Mutating a minibinder against an archaeal Roadblock/LAMTOR2 protein

The target is a Roadblock/LAMTOR2 domain-containing protein from a Euryarchaeota archaeon: MPASTPTPIDLASLVQPNDPLEAIVLFTRTGRLLAAWTRNDVPLEVLTVMAATLIGSIETMSTALGVESPREIALLVDSRRVLGLKLNPNVAILVVASARTSDVALRSVTERIVRRLPPLSSARTGTGSDQLRAP

The starting binder is: GKKMKINFKKAIKSLSKWAEEAFEEHEDPEIGFYVAGFRANFAFSLLYEIAGKQKDELLKARKEYFKILEKQAKKRGVNLEEFEDLLKEFQ

Every structure and effect described here is a model's prediction, with no experimental test behind it.

1. With the starting binder as the reference, what follows from mutating serine 14 to glycine, glutamate 24 to isoleucine and arginine 39 to lysine? Prediction: affinity decreases. In the reference, Ser14 in helix 1 hydrogen-bonds to target Thr60, Arg39 in helix 2 bonds to target Arg29 and Ser57, and Glu24 only grazes the target. The mutant cannot be placed reliably, though lost hydrogen bonds are a plausible cause.

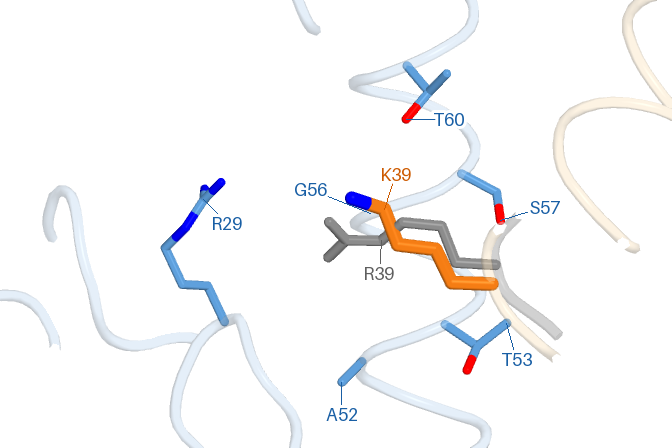
Arginine 39 to lysine near target Arg29 and Ser57, with the old side chain gray, the new one orange and target residues blue. Here and below, any dashes link polar atoms that lie close in one sampled model; a bond that most other predictions lack is treated as absent in the text.

2. What about asparagine 7 to alanine with leucine 47 to alanine? Prediction: affinity falls sharply, and the pose becomes uncertain. The binder's Asn7, in the opening loop, bonds to target Ala64 backbone to backbone, which alanine could also do. Suspicion therefore falls on Leu47 in helix 2, whose packing against target Met61 and Ala64 a methyl group would hardly replace.

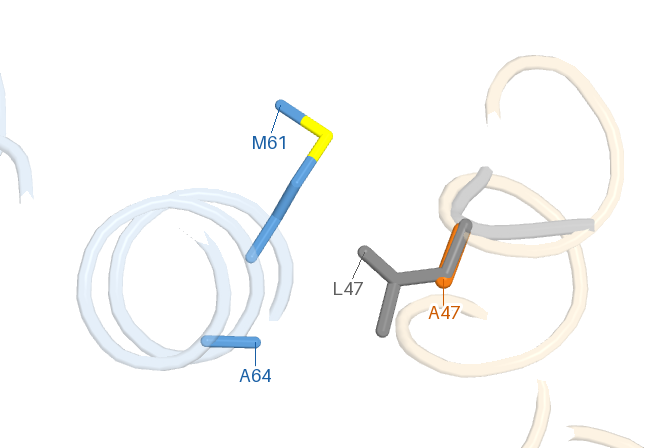
Leucine 47 to alanine, laid onto the reference pose, with target Met61 and Ala64.

3. Suppose we change glutamate 21 to glutamine and isoleucine 50 to lysine? Prediction: the pair is harmful, leaving no dependable pose. The binder's Glu21 forms salt bridges with target Arg29 and Arg124, which neutral glutamine cannot make. Its Ile50 rests on target Leu65, an oily partner for charged lysine. Either mutation could be responsible.

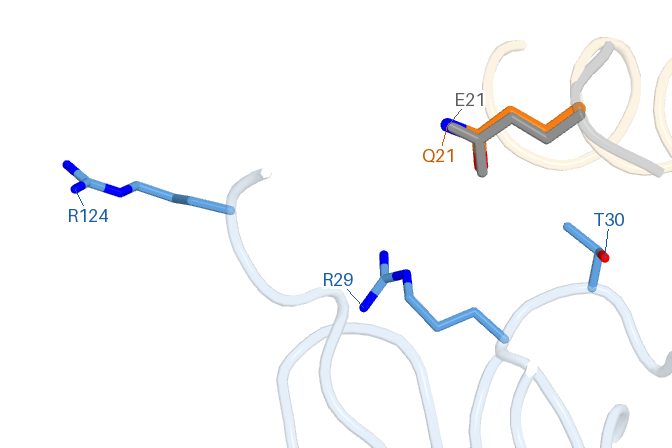
Glutamate 21 to glutamine, with target Arg29 and Arg124.

4. How does asparagine 7 to glutamine fare alone? Prediction: it is harmless, with affinity about unchanged. The backbone bond to target Ala64 survives, as suits a contact that needs no particular side chain. Target Thr60 swaps its hydrogen bond from the binder's Ser14 to Arg39. The reference stays.

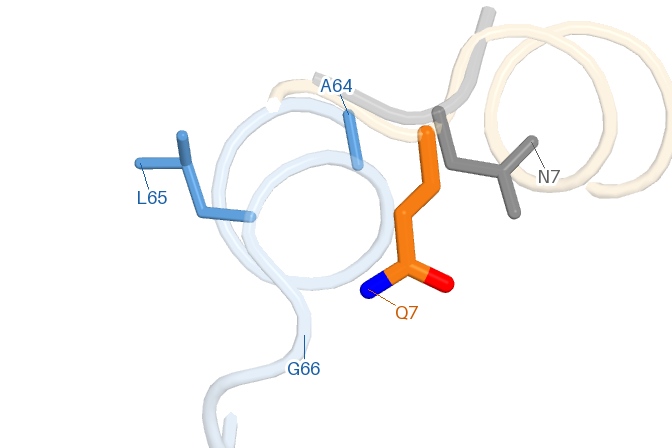
Asparagine 7 to glutamine, with target Ala64 and Leu65.

5. What do leucine 15 to phenylalanine and valine 35 to isoleucine do? Prediction: the binder is much less likely to bind. Its Leu15 lies against target Thr60, and its Val35 against target Val49. Both replacements are hydrophobic but larger, so crowding is possible, although there is no trustworthy pose to check.

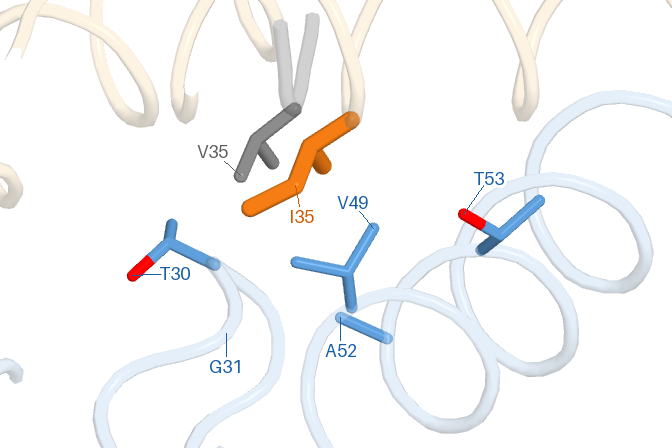
Valine 35 to isoleucine, with target Val49 and Thr53.

6. And alanine 43 to tyrosine, in helix 2? Prediction: affinity drops steeply. The binder's Ala43 fits against Ser57 and Thr60 on a target helix. The mutant finds no settled pose, probably because a ring has no room where the helices come so close.

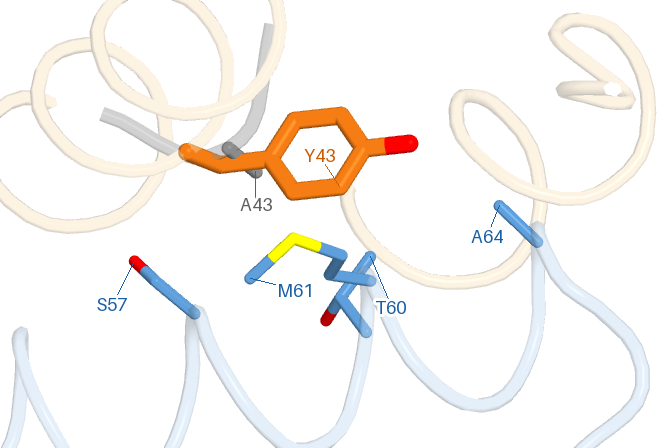
Alanine 43 to tyrosine, with target Ser57 and Thr60.

7. What happens with alanine 11 to leucine, in helix 1? Prediction: the mutation is harmful. The binder's Ala11 only brushes target Thr60 and Ala64, and with leucine the placement turns unreliable. Light contact evidently need not mean spare room.

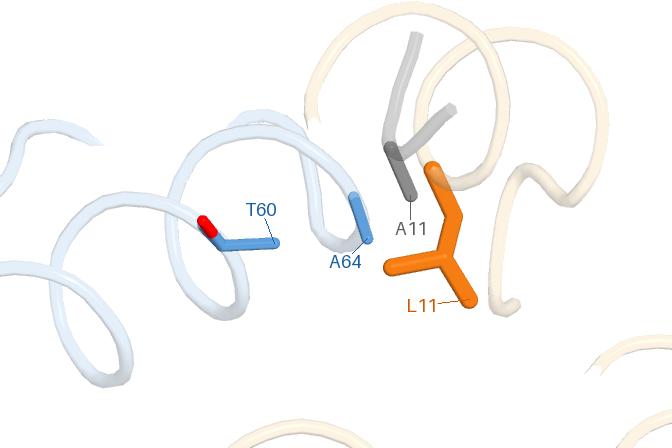
Alanine 11 to leucine, with target Thr60 and Ala64.

8. How about leucine 15 to lysine with alanine 43 to serine? Prediction: binding becomes less likely, with no clear pose. Both original binder residues pack against target Thr60. A charge and a hydroxyl may be costly to bury there, but their effects cannot be separated.

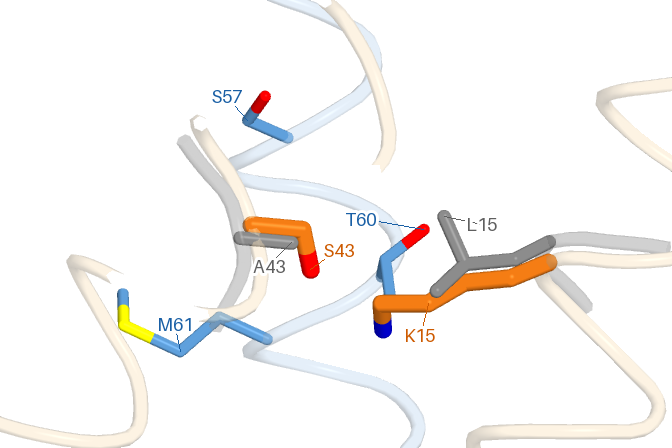
Alanine 43 to serine and leucine 15 to lysine, laid onto the reference pose, with target Ser57 and Thr60.

9. What comes of valine 35 to proline, in helix 2? Prediction: affinity increases, and this becomes the reference. The binder gives up packing on target Val49 for a faint touch on target Thr30, and its Glu21 loses the salt bridge to target Arg124. These contacts do not explain the gain; proline may act through the shape of the helix.

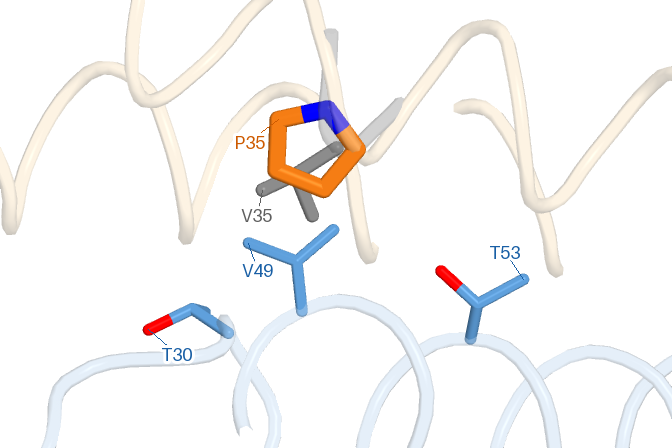
Valine 35 to proline, with target Thr30 and Val49.

10. With Pro35 in place, what of lysine 5 to glycine and glutamate 25 to tryptophan? Prediction: affinity decreases, and the pose is doubtful. The binder's Lys5 scarcely meets the target, whereas Glu25 in helix 1 hydrogen-bonds to target Thr28 and Thr30 and lies against target Arg32. Replacing that carboxylate with a bulky ring seems the likelier cause.

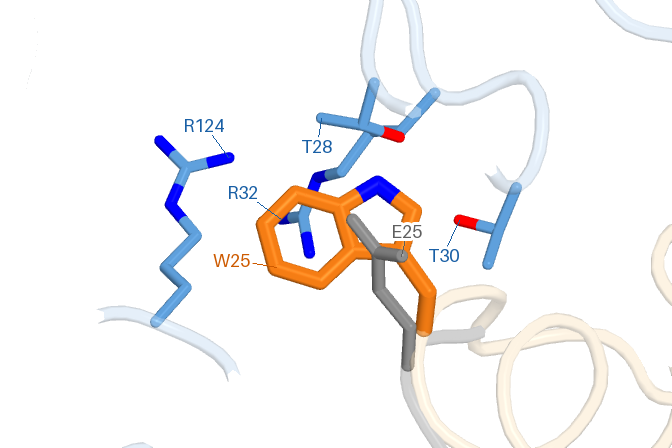
Glutamate 25 to tryptophan, laid onto the reference pose, with target Thr28, Thr30 and Arg32.

11. What if methionine 4 goes to lysine and serine 14 to glycine? Prediction: the combination is very harmful, giving no credible pose. The binder's Met4 skims hydrophobic target Leu65 and Val67, while Ser14 bonds to target Thr60 and packs against target Thr63. Glycine removes that side chain and may loosen the helix. It also features in step 1, but is never tried alone.

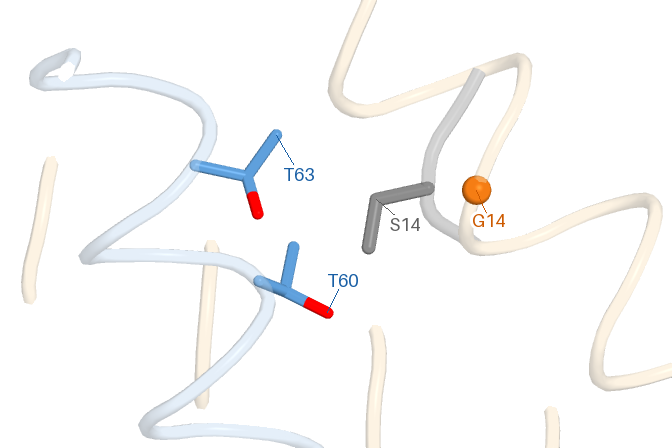
Serine 14 to glycine, with target Thr60 and Thr63.

12. How does the opening loop respond to isoleucine 6 to phenylalanine? Prediction: affinity decreases greatly. The binder's Ile6 makes only glancing contact with target Ala64 and Leu65, too little to explain the loss. The ring may disturb the loop, but the mutant's placement is too uncertain to tell.

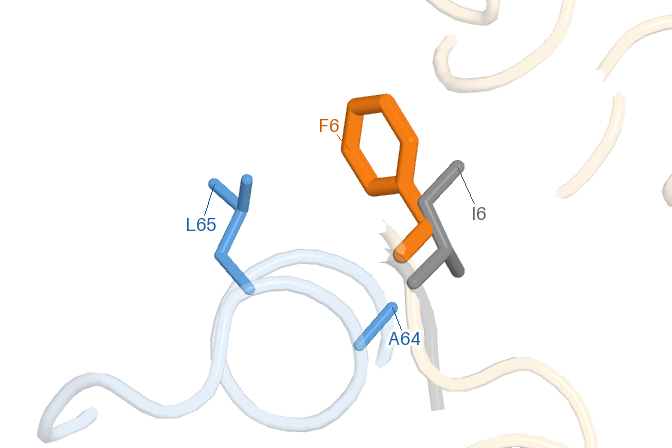
Isoleucine 6 to phenylalanine, with target Ala64 and Leu65.

13. And asparagine 7 to tryptophan with lysine 10 to threonine? Prediction: binding is far less likely, and no firm pose emerges. Position 7 of the binder accepts glutamine, but tryptophan might distort its backbone bond to target Ala64. The shorter threonine could also forfeit Lys10's packing on target Thr63.

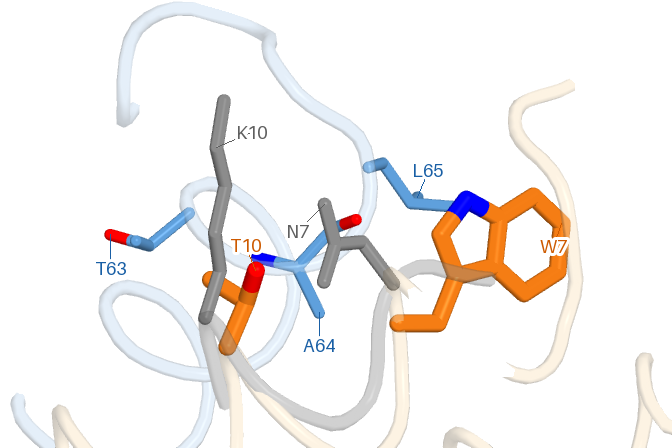
Asparagine 7 to tryptophan and lysine 10 to threonine, with target Thr63 and Ala64.

14. What results from arginine 39 to asparagine with alanine 43 to valine? Prediction: the pair is helpful and makes the new reference. In the previous reference, the binder's Arg39 forms a salt bridge with target Glu59 but sits near the positive target Arg29. Asn39 sheds both interactions, packs on target Thr53 and Ser57, and keeps a hydrogen bond to the latter. Val43 adds contact with target Met61, and the binder's Pro35 reaches target Val49. A closer fit may explain the gain, though neither mutation is isolated.

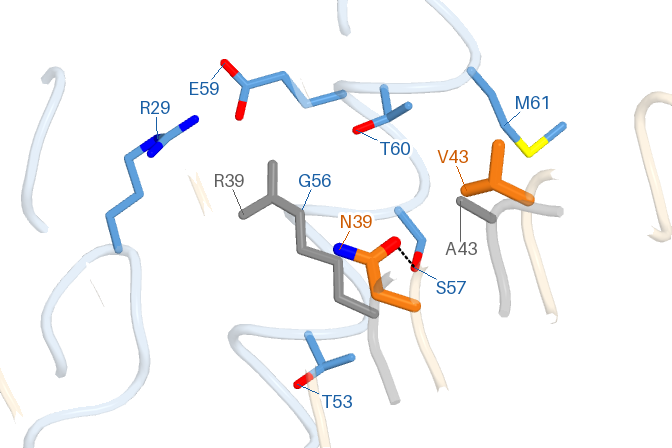
Arginine 39 to asparagine and alanine 43 to valine, with target Arg29, Thr53, Ser57 and Met61.

15. What do tryptophan 18 to tyrosine and asparagine 39 to glutamine bring? Prediction: a large decrease in affinity. The binder's Trp18 bonds to the backbone of target Arg29 and packs on target Thr30 and Ala52; tyrosine keeps only Thr30. Gln39 loses contact with target Thr53 and the hydrogen bond to target Ser57. Even conservative swaps seem able to spoil a fit that depends on size.

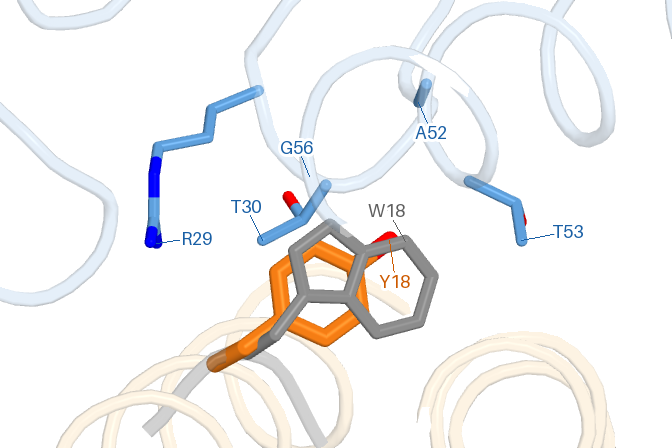
Tryptophan 18 to tyrosine, with target Arg29, Thr30 and Ala52.

16. Where do lysine 5 to tyrosine and glutamate 25 to aspartate take us? Prediction: affinity rises, and both are carried forward. Like the glutamate, the binder's Asp25 hydrogen-bonds to target Thr28 and Thr30 and forms a salt bridge with target Arg32. Tyr5 adds just a light touch on target Leu65. The contacts hardly explain the gain, though a shorter acid may lose less freedom on binding.

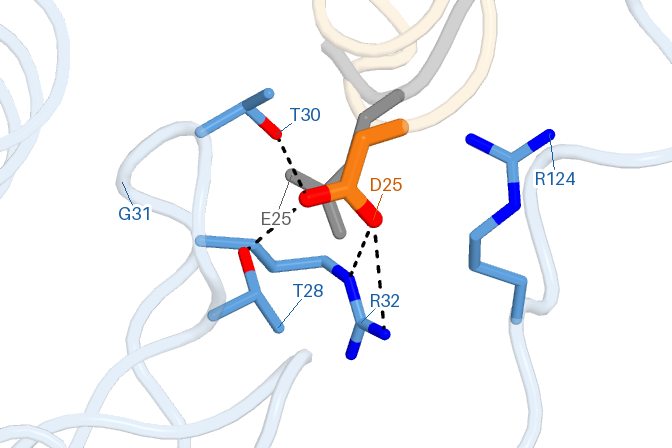
Glutamate 25 to aspartate, with target Thr28, Thr30 and Arg32.

17. What about phenylalanine 42 to histidine, leucine 47 to proline and arginine 76 to isoleucine? Prediction: the set is severely harmful, with no reliable pose. In this reference the binder's Phe42 packs on target Ser57 and Leu47 on target Leu65, while Arg76 in helix 3 makes no lasting contact. Proline at 47 may break helix 2, and histidine makes the packing face more polar.

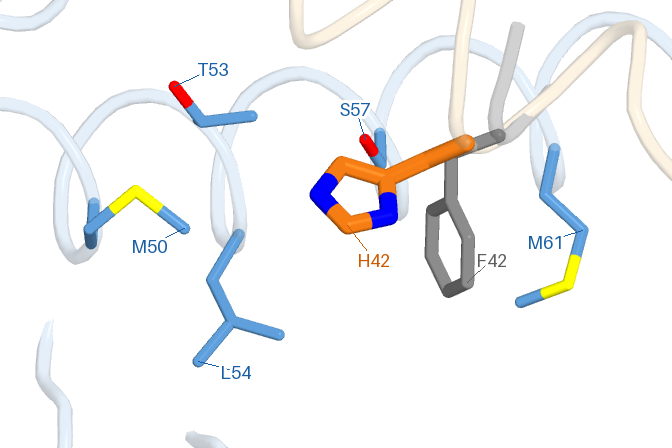
Phenylalanine 42 to histidine, with target Thr53 and Ser57.

18. Suppose glutamate 24 goes to lysine, asparagine 41 to lysine and valine 43 to alanine? Prediction: the binder is more likely to bind, and all three enter the reference. Its Lys24 merely brushes target Thr125, and Lys41 has no stable contact. Ala43 gives up target Met61, while the binder's Asn39 gains packing on target Gly56 and Phe42 on target Met50. Trp18 trades its hydrogen bond to target Arg29 for packing. The smaller alanine may let helix 2 settle, but the lysines could contribute too.

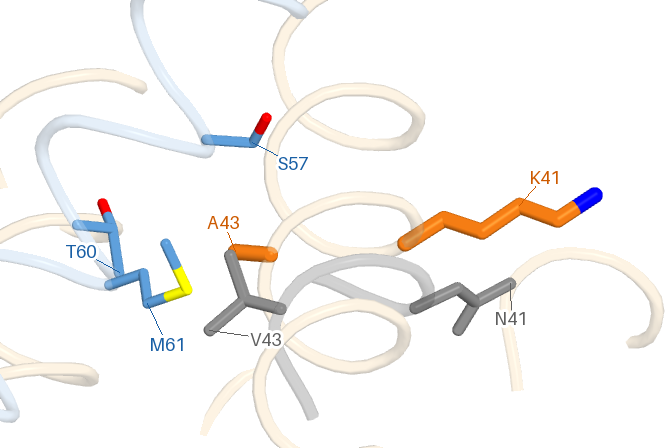
Valine 43 to alanine and asparagine 41 to lysine, with target Ser57, Thr60 and Met61.

19. How do tryptophan 18 to glutamine and leucine 46 to tyrosine fare? Prediction: affinity decreases, so the reference stays. The binder's Gln18 gains hydrogen bonds to target Gly56 and Thr60 but abandons target Arg29, Thr30 and Ala52. Tyr46 keeps its packing and adds a bond to target Ser57. Meanwhile, the binder's Glu21 loses its salt bridge to target Arg124, and Asp25 its bond to target Thr28. The new bonds apparently cannot repay these losses.

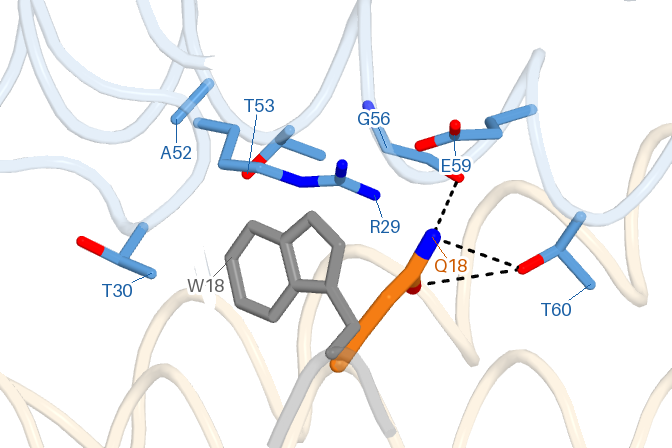
Tryptophan 18 to glutamine, with target Arg29, Thr30, Gly56 and Thr60.

The best design comes from step 18, with Tyr5, Lys24, Asp25, Pro35, Asn39 and Lys41 as its differences from the start. Its predicted affinity is far higher, and its interface is modelled with confidence.

Its sequence is: GKKMYINFKKAIKSLSKWAEEAFKDHEDPEIGFYPAGFNAKFAFSLLYEIAGKQKDELLKARKEYFKILEKQAKKRGVNLEEFEDLLKEFQ

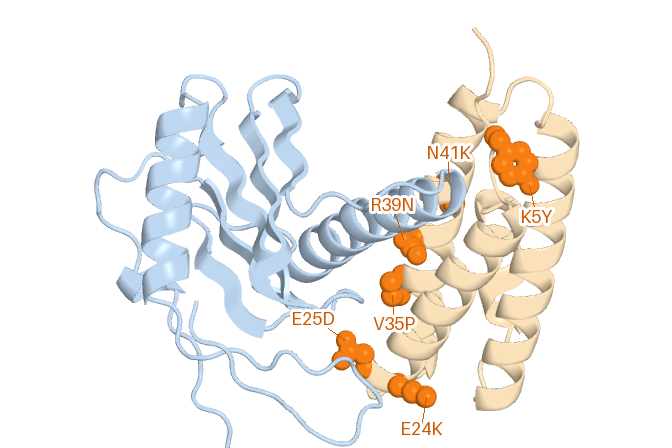
The final complex, with the target pale blue, the binder pale orange and side chains that differ from the start as orange spheres.

What, then, does this target want? At its arginine-rich loop, the predictions favor acids from the binder: Glu21 for target Arg29 and Arg124, and Asp25 for target Thr28, Thr30 and Arg32. Beside them they favor the broad ring of Trp18.

Along the target's helical face, they favor close packing. The binder's Phe38 and Phe42 cover target Met50 and Thr53, while its Leu46, Leu47, Ile50 and Met4 cover the patch around target Met61 and Leu65. Near target Ser57 and Thr60, compact binder residues do best: Ala11, Ser14, Asn39 and Ala43, with Leu15 alongside. Pro35 helps for reasons the contacts leave open, and position 7 supplies a backbone bond.

The predictions argue against added bulk at binder positions 6 and 11, or a ring at 43. Less firmly, since those mutations come in groups, they discourage removing the acids, replacing Trp18, putting glycine at 14, or bringing charge or proline into the hydrophobic patch.